# Fitting a nanobody to a HicA domain protein

The nanobody in this story covers a mixed patch of loops and helix on a HicA domain protein, the toxin component of a toxin-antitoxin system. The patch includes an exposed leucine and isoleucine, an aspartate, two tyrosines and a histidine beside a proline.

Target: MPYNALGDLYKIEVVKRLQKMGCNVKSVHALNLILEKMGILIHSGDHWLTSKNGVKYTIYSSQVFDADAWHPSIVDAVLEYLQNSGRA

Starting nanobody: EVQLQASGGGLVQAGGSLRLSCAASRSLSSFLRMGWYRQAPGKQRELVASITDSGLIYYPDSVKGRFAISRDNAENTVYLQMNSLKPEDTAVYYCNTVTSEREVFWGQGTQVTVSS

All structures here are computer models, and every binding outcome is predicted from them rather than measured. Numbering runs sequentially along each chain, with no antibody scheme. Mutations are always in the binder, and each variant is compared with the baseline, the best design so far.

## CDR2 and its neighbours

Binder L56 rests against target K56 and Y57. Is L56S predicted to strengthen or weaken binding?

Result: Predicted to weaken it greatly, leaving no reliable pose. Serine is probably too short and polar to replace leucine's greasy contact with the lysine stem and tyrosine ring.

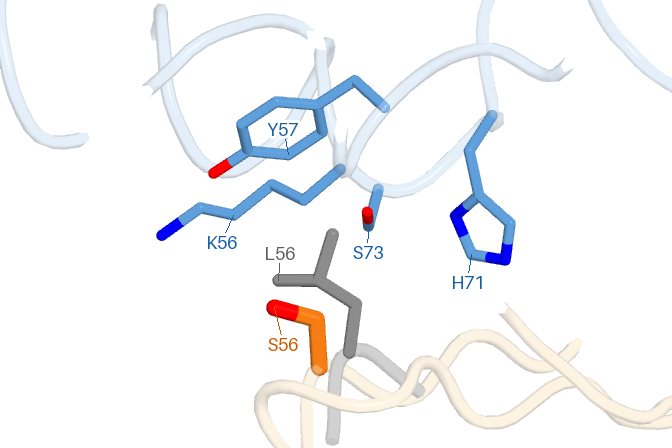
L56S near target K56, Y57, H71 and S73, with the old side chain gray, the new one orange and target residues blue. Here and below, any dashes link polar atoms that lie close in one sampled model; the text follows the consensus of the predictions, so the two can differ.

Binder S50 hydrogen-bonds to target H71, and binder Y58 touches target P72. In CDR3, R102 bonds to the backbone of target I59 and lies against I59 and Y60. Would the nanobody bind better or worse after S50T+Y58N+R102K?

Result: Worse, the model predicts. T50 and N58 keep their partners, while K102 holds target I59 but loses Y60. That loss or the missing ring at 58 could matter, but the mutations cannot be separated.

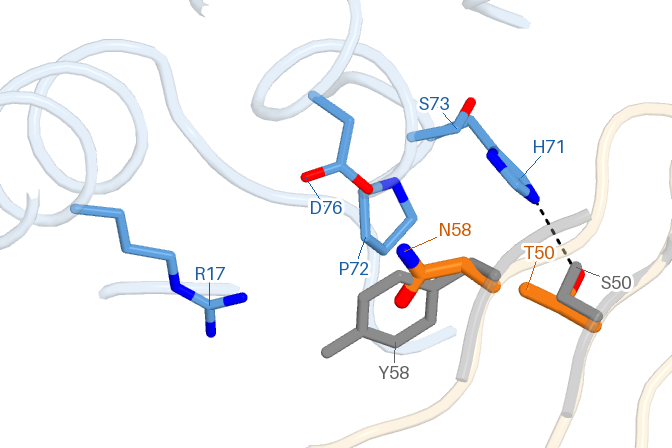
Y58N and S50T near target R17, H71, P72, S73 and D76.

Binder S54 sits against target K56. Does S54P bind less well than the baseline?

Result: Yes, less well in the prediction. Proline still touches the lysine, but binder R102 stops packing against target I59. Perhaps stiffening CDR2 shifts how the whole nanobody sits.

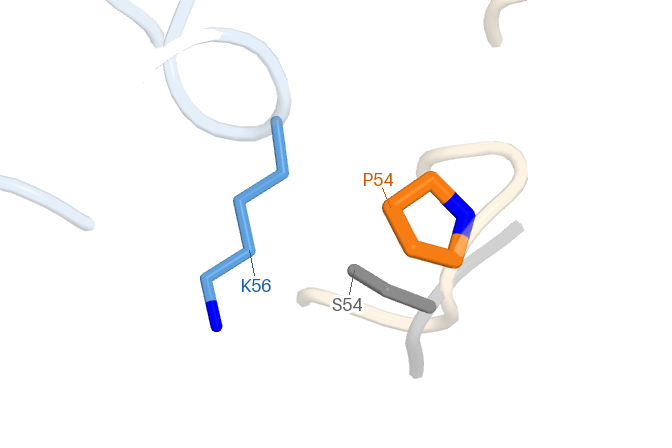
S54P beside target K56.

Is L56F, replacing the leucine that meets target K56 and Y57, predicted to strengthen or weaken binding?

Result: Predicted to weaken it severely, and the pose becomes uncertain. Small, polar serine and large, hydrophobic phenylalanine both fare badly, suggesting that leucine's size and shape matter.

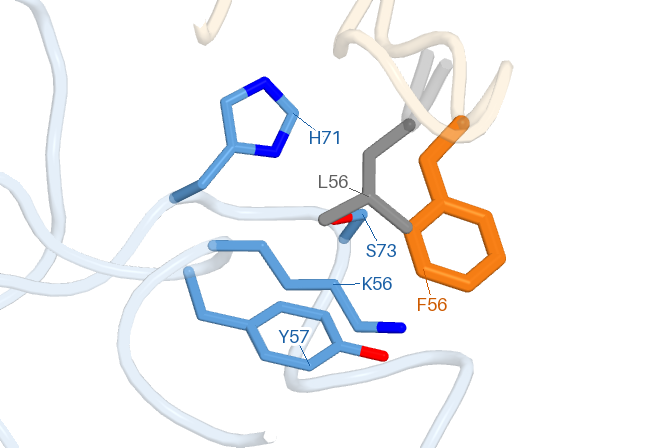
L56F near target K56, Y57, H71 and S73.

Binder T52 leans on target H71, while binder Y58 meets target P72 and binder R102 holds target I59 and Y60. Would binding be better or worse after T52L+Y58Q+R102M?

Result: Much worse by prediction, with no convincing complex. Leucine adds bulk, glutamine removes a ring and methionine removes a charge. Any of them could be responsible.

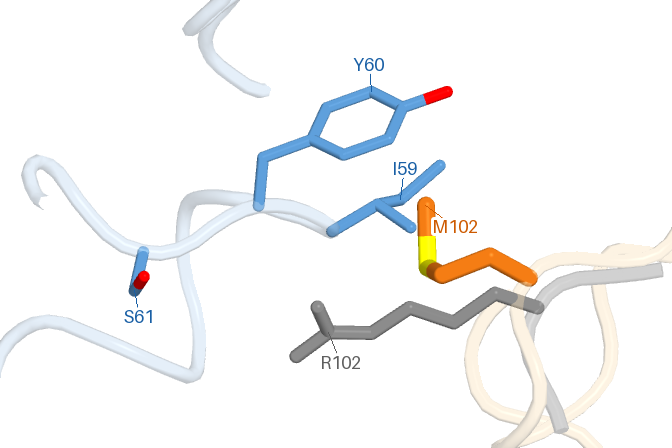
R102M overlaid on the baseline pose, near target I59, Y60 and S61.

## Around target D8 and H71

Binder R33, in CDR1, forms a salt bridge with target D8. Does R33N bind less well than the baseline?

Result: Yes, predicted binding is far poorer, and no dependable pose emerges. Short, neutral asparagine cannot make that salt bridge, which likely helps anchor the nanobody.

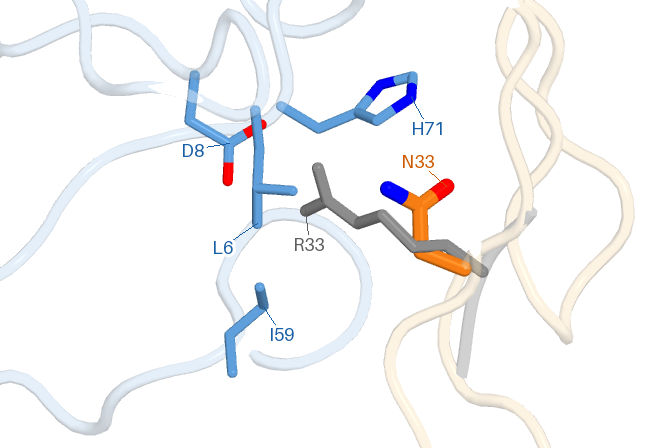
R33N overlaid on the baseline pose, near target L6, D8, I59 and H71.

Binder R33 pairs with target D8, binder Y58 touches target P72, and binder V104 touches target L6. Is R33Y+Y58K+V104F predicted to strengthen or weaken binding?

Result: Predicted to weaken it drastically, with the placement unresolved. Losing the salt bridge may be enough, so this says little about the other mutations.

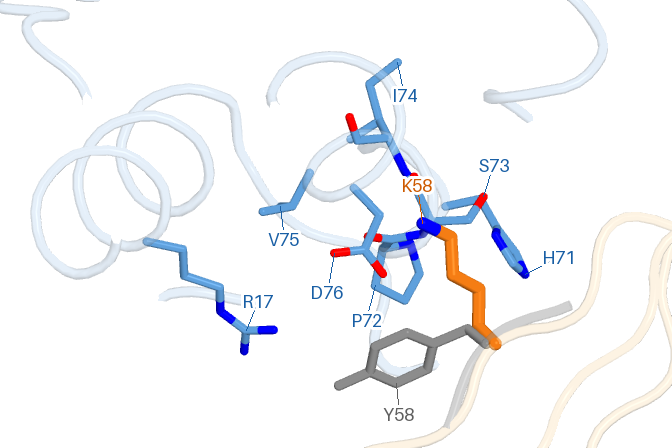
Y58K overlaid on the baseline pose, near target R17 and H71 through D76.

Binder S50 both touches and hydrogen-bonds to target H71. Would binding be better or worse after S50M?

Result: Far worse, apparently, and the model finds no trustworthy pose. Methionine lacks the hydroxyl and probably crowds the histidine. Threonine, still small and hydroxyl-bearing, kept the bond in the earlier combination.

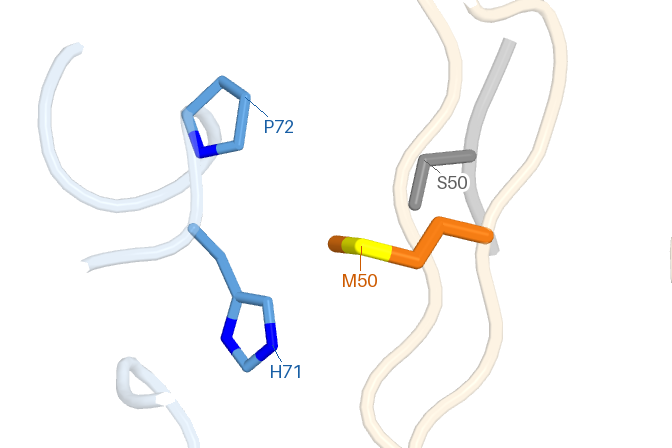
S50M near target H71 and P72.

## The base of CDR3, and CDR1

Binder N96 only grazes target L6. Does N96Q bind less well than the baseline?

Result: No, it is predicted to bind far better and becomes the baseline. Q96 hydrogen-bonds to the backbone of target A5, plausibly because the extra methylene gives its amide the reach. The framework contacts change too: binder L47 now meets target Y3, while binder Y37 loses its hydrogen bond and packing with target L6. The gain may partly reflect this reseating.

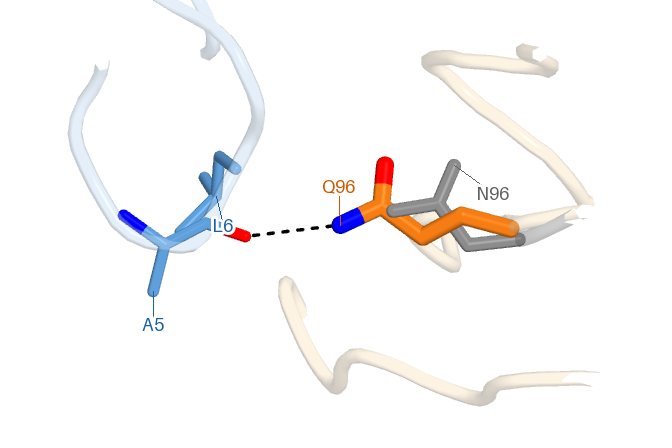
N96Q near target A5 and L6, with the old binder overlaid on the new pose.

Binder L32 lies against target I59. Is L32I predicted to strengthen or weaken binding?

Result: Predicted to strengthen it, so I32 joins Q96 in the baseline. It touches the same target residue, and the contacts do not explain the gain. Branching closer to the backbone may simply fit better.

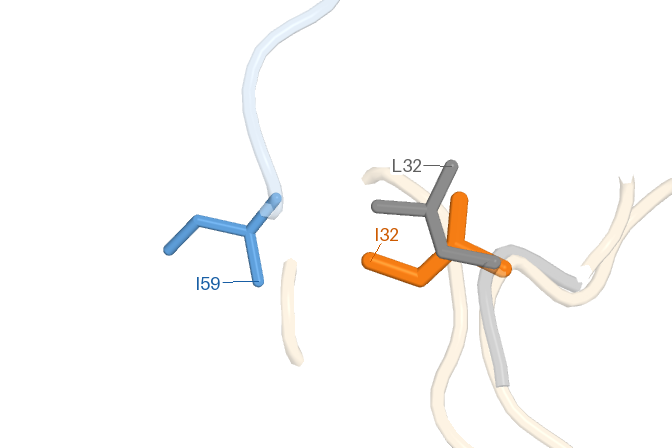
L32I beside target I59.

In this baseline, binder R33 touches target H71 as well as pairing with D8. Would binding be better or worse after R33H?

Result: Much worse in the model, which cannot settle on a pose. Histidine is shorter and mostly uncharged at neutral pH, so it is probably a poor partner for the aspartate.

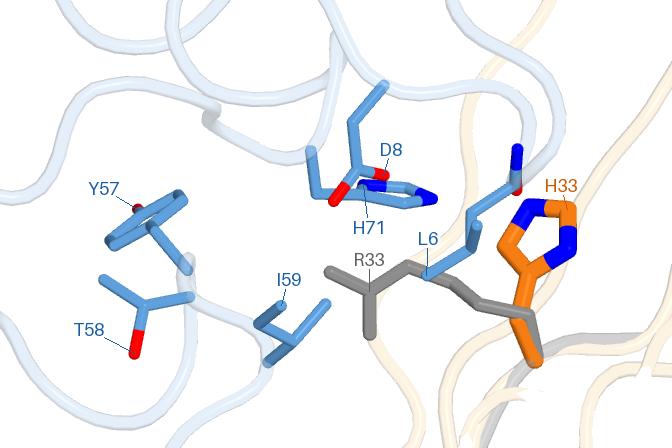
R33H overlaid on the baseline pose, near target L6, D8, Y57, T58, I59 and H71.

## Facing target Y3 and P72

Binder Y58 now hydrogen-bonds to target Y3 and R17 and nestles against target Y3, P72 and S73. Does Y58E bind less well than the baseline?

Result: Yes, far less well by prediction, with no credible pose. Glutamate might in principle pair with target R17, but that seems not to make up for losing the ring.

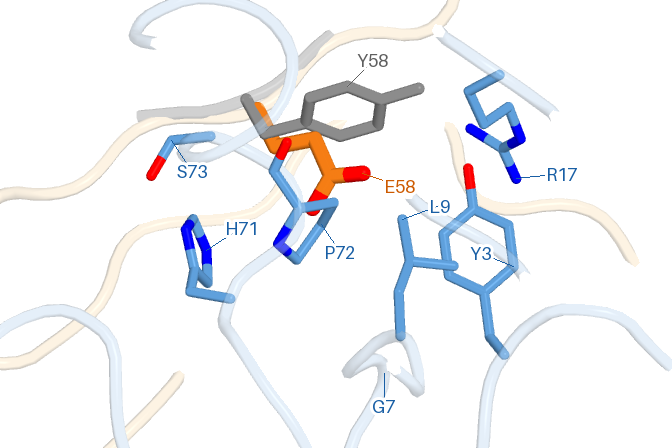
Y58E overlaid on the baseline pose, near target Y3, G7, L9, R17, H71, P72 and S73.

Is Y58R, which puts the opposite charge against target Y3, P72 and S73, predicted to strengthen or weaken binding?

Result: Predicted to weaken it sharply, again without a reliable complex. Target R17 could repel it, but since both charges fare badly, the missing ring is the simpler explanation.

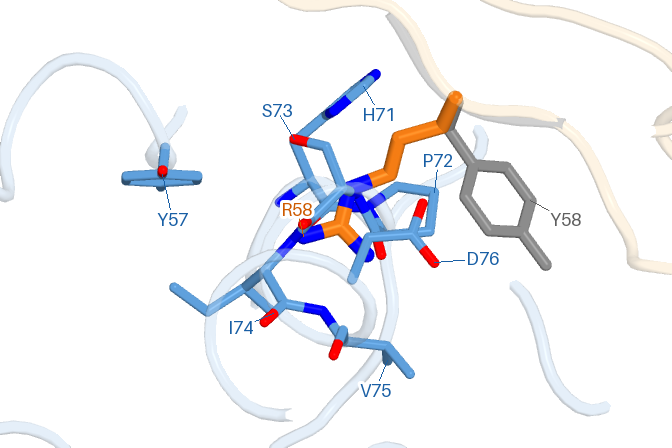
Y58R overlaid on the baseline pose, near target Y57 and H71 through D76.

Y58F removes only the hydroxyl that bonds to target Y3 and R17. Would binding be better or worse?

Result: Neither, it should be similar, and the baseline keeps tyrosine. The hydrogen bonds vanish while the packing against target Y3, P72 and S73 stays. The ring appears to do most of the work.

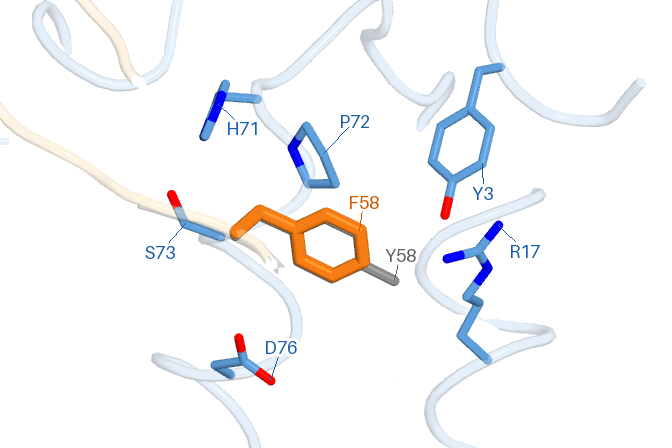
Y58F near target Y3, R17, H71, P72, S73 and D76.

## CDR3 and the adjoining loops

Binder S100 has no consistent contact with the target. Does S100R bind less well than the baseline?

Result: No, it is predicted to bind about as well, and the baseline stands. Arginine finds no lasting partner either, so it presumably stays in solvent.

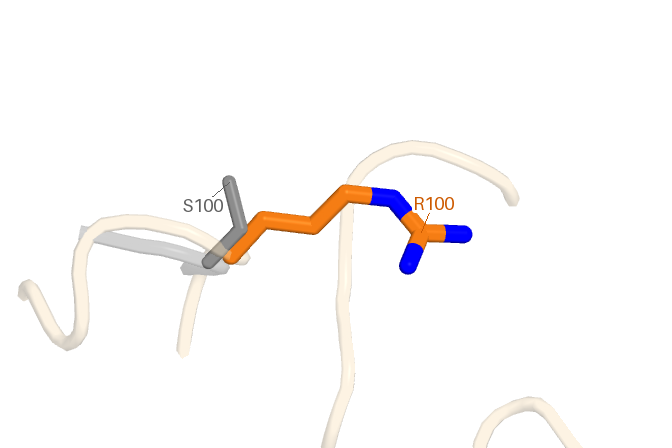
S100R, with no target residue close enough to draw.

Binder V98 presses against target L6. Is V98L predicted to strengthen or weaken binding?

Result: Predicted to weaken it greatly, leaving the pose in doubt. Leucine is also hydrophobic but longer, which suggests there is little spare room here.

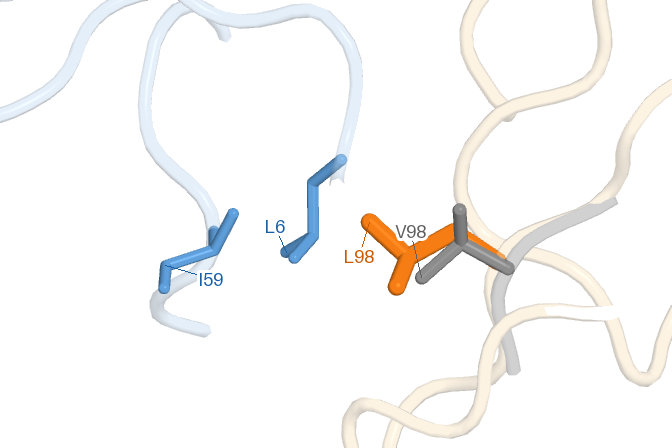
V98L overlaid on the baseline pose, near target L6 and I59.

Binder T52 rests on target H71. Would binding be better or worse after T52M?

Result: Far worse, according to the model, with no clear placement. As at binder position 50, a long side chain probably crowds the histidine. This also fits the earlier variant containing T52L.

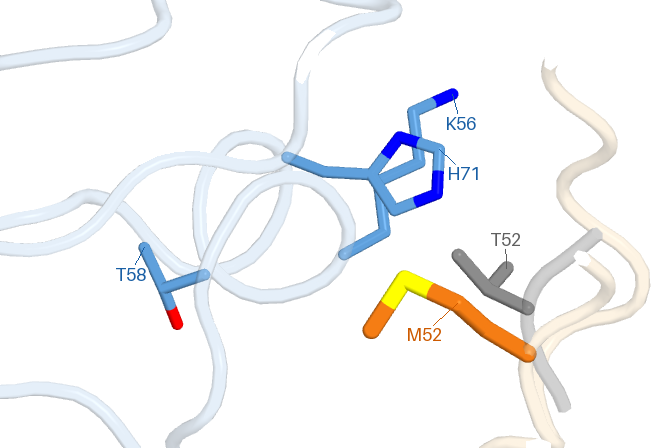
T52M near target K56, T58 and H71.

Binder Y58 contacts target Y3, R17, P72 and S73, binder V98 touches target L6, and binder S100 has no regular partner. Does Y58F+V98A+S100R bind less well than the baseline?

Result: No, it is predicted to bind better, and all three mutations carry forward. F58 keeps the ring packing without the hydrogen bonds, and A98 still touches target L6. R100 now bonds to the backbone of target I59 and Y60 and lies against I59 and S61. Elsewhere, binder R33 gains a bond to the target Y57 backbone, binder R102 bonds to target Y60, and binder V104 meets target A5.

Y58F and S100R each changed little alone. The smaller A98 may let CDR3 settle closer and bring R100 within reach, but V98A was never tried alone, so the credit belongs to the combination.

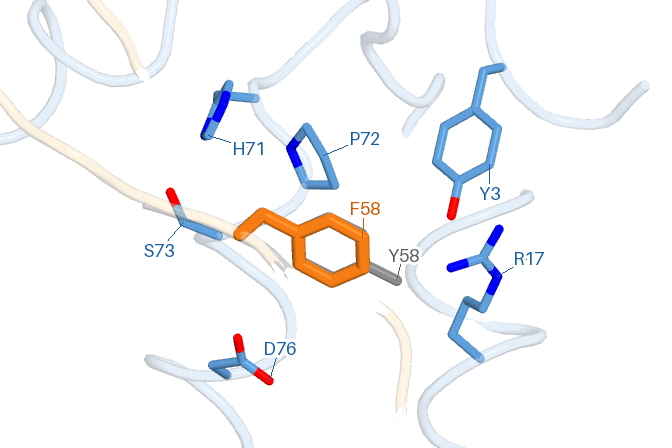
Y58F near target Y3, R17, H71, P72, S73 and D76.

Binder R33 now engages target D8, H71 and the Y57 backbone. Is R33D predicted to strengthen or weaken binding?

Result: Predicted to weaken it severely, with no believable pose. Aspartate gives up arginine's reach and likely repels target D8.

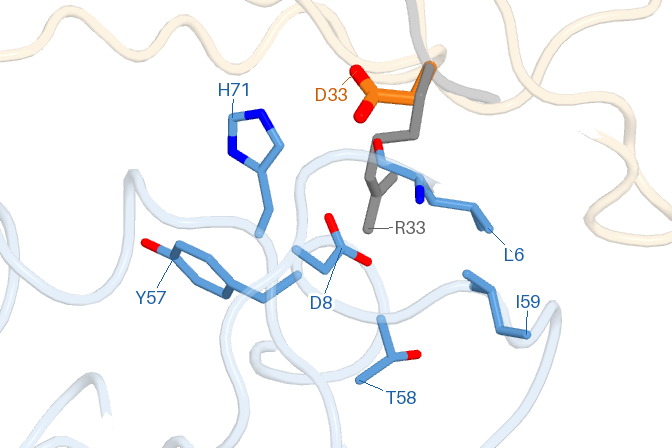
R33D overlaid on the baseline pose, near target L6, D8, Y57, T58, I59 and H71.

## What this target wants

The best design carries L32I+Y58F+N96Q+V98A+S100R. Its modelled interface is confident, and it is predicted to bind far better than the starting nanobody.

Final nanobody: EVQLQASGGGLVQAGGSLRLSCAASRSLSSFIRMGWYRQAPGKQRELVASITDSGLIFYPDSVKGRFAISRDNAENTVYLQMNSLKPEDTAVYYCQTATREREVFWGQGTQVTVSS

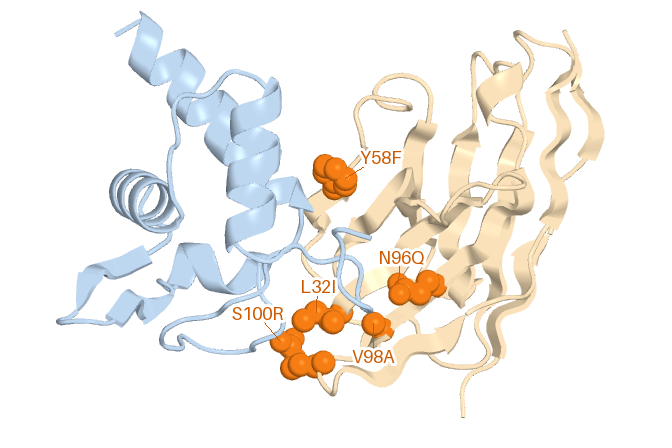
The final complex, with the target pale blue, the binder pale orange and side chains that differ from the start as orange spheres.

The predictions favor a long, positive side chain facing target D8, since every variant replacing binder R33 fares far worse. They favor small residues beside target H71 (binder S50 and T52), leucine at binder 56 against target K56 and Y57, and an aromatic ring at binder 58 against target Y3, P72 and S73, with the hydroxyl optional.

Along the target's loops, they favor glutamine at binder 96 to reach the A5 backbone and isoleucine at binder 32 against I59. A small residue at binder 98, facing target L6, works together with arginines at 100 and 102 that grip target I59 and Y60. The final model also pairs framework L47 with target Y3 and framework K64 with target D76, though neither binder position was varied.

The predictions argue against extra bulk at binder 50, 52, 56 and 98, serine at 56, proline at 54, and charge in place of the ring at 58.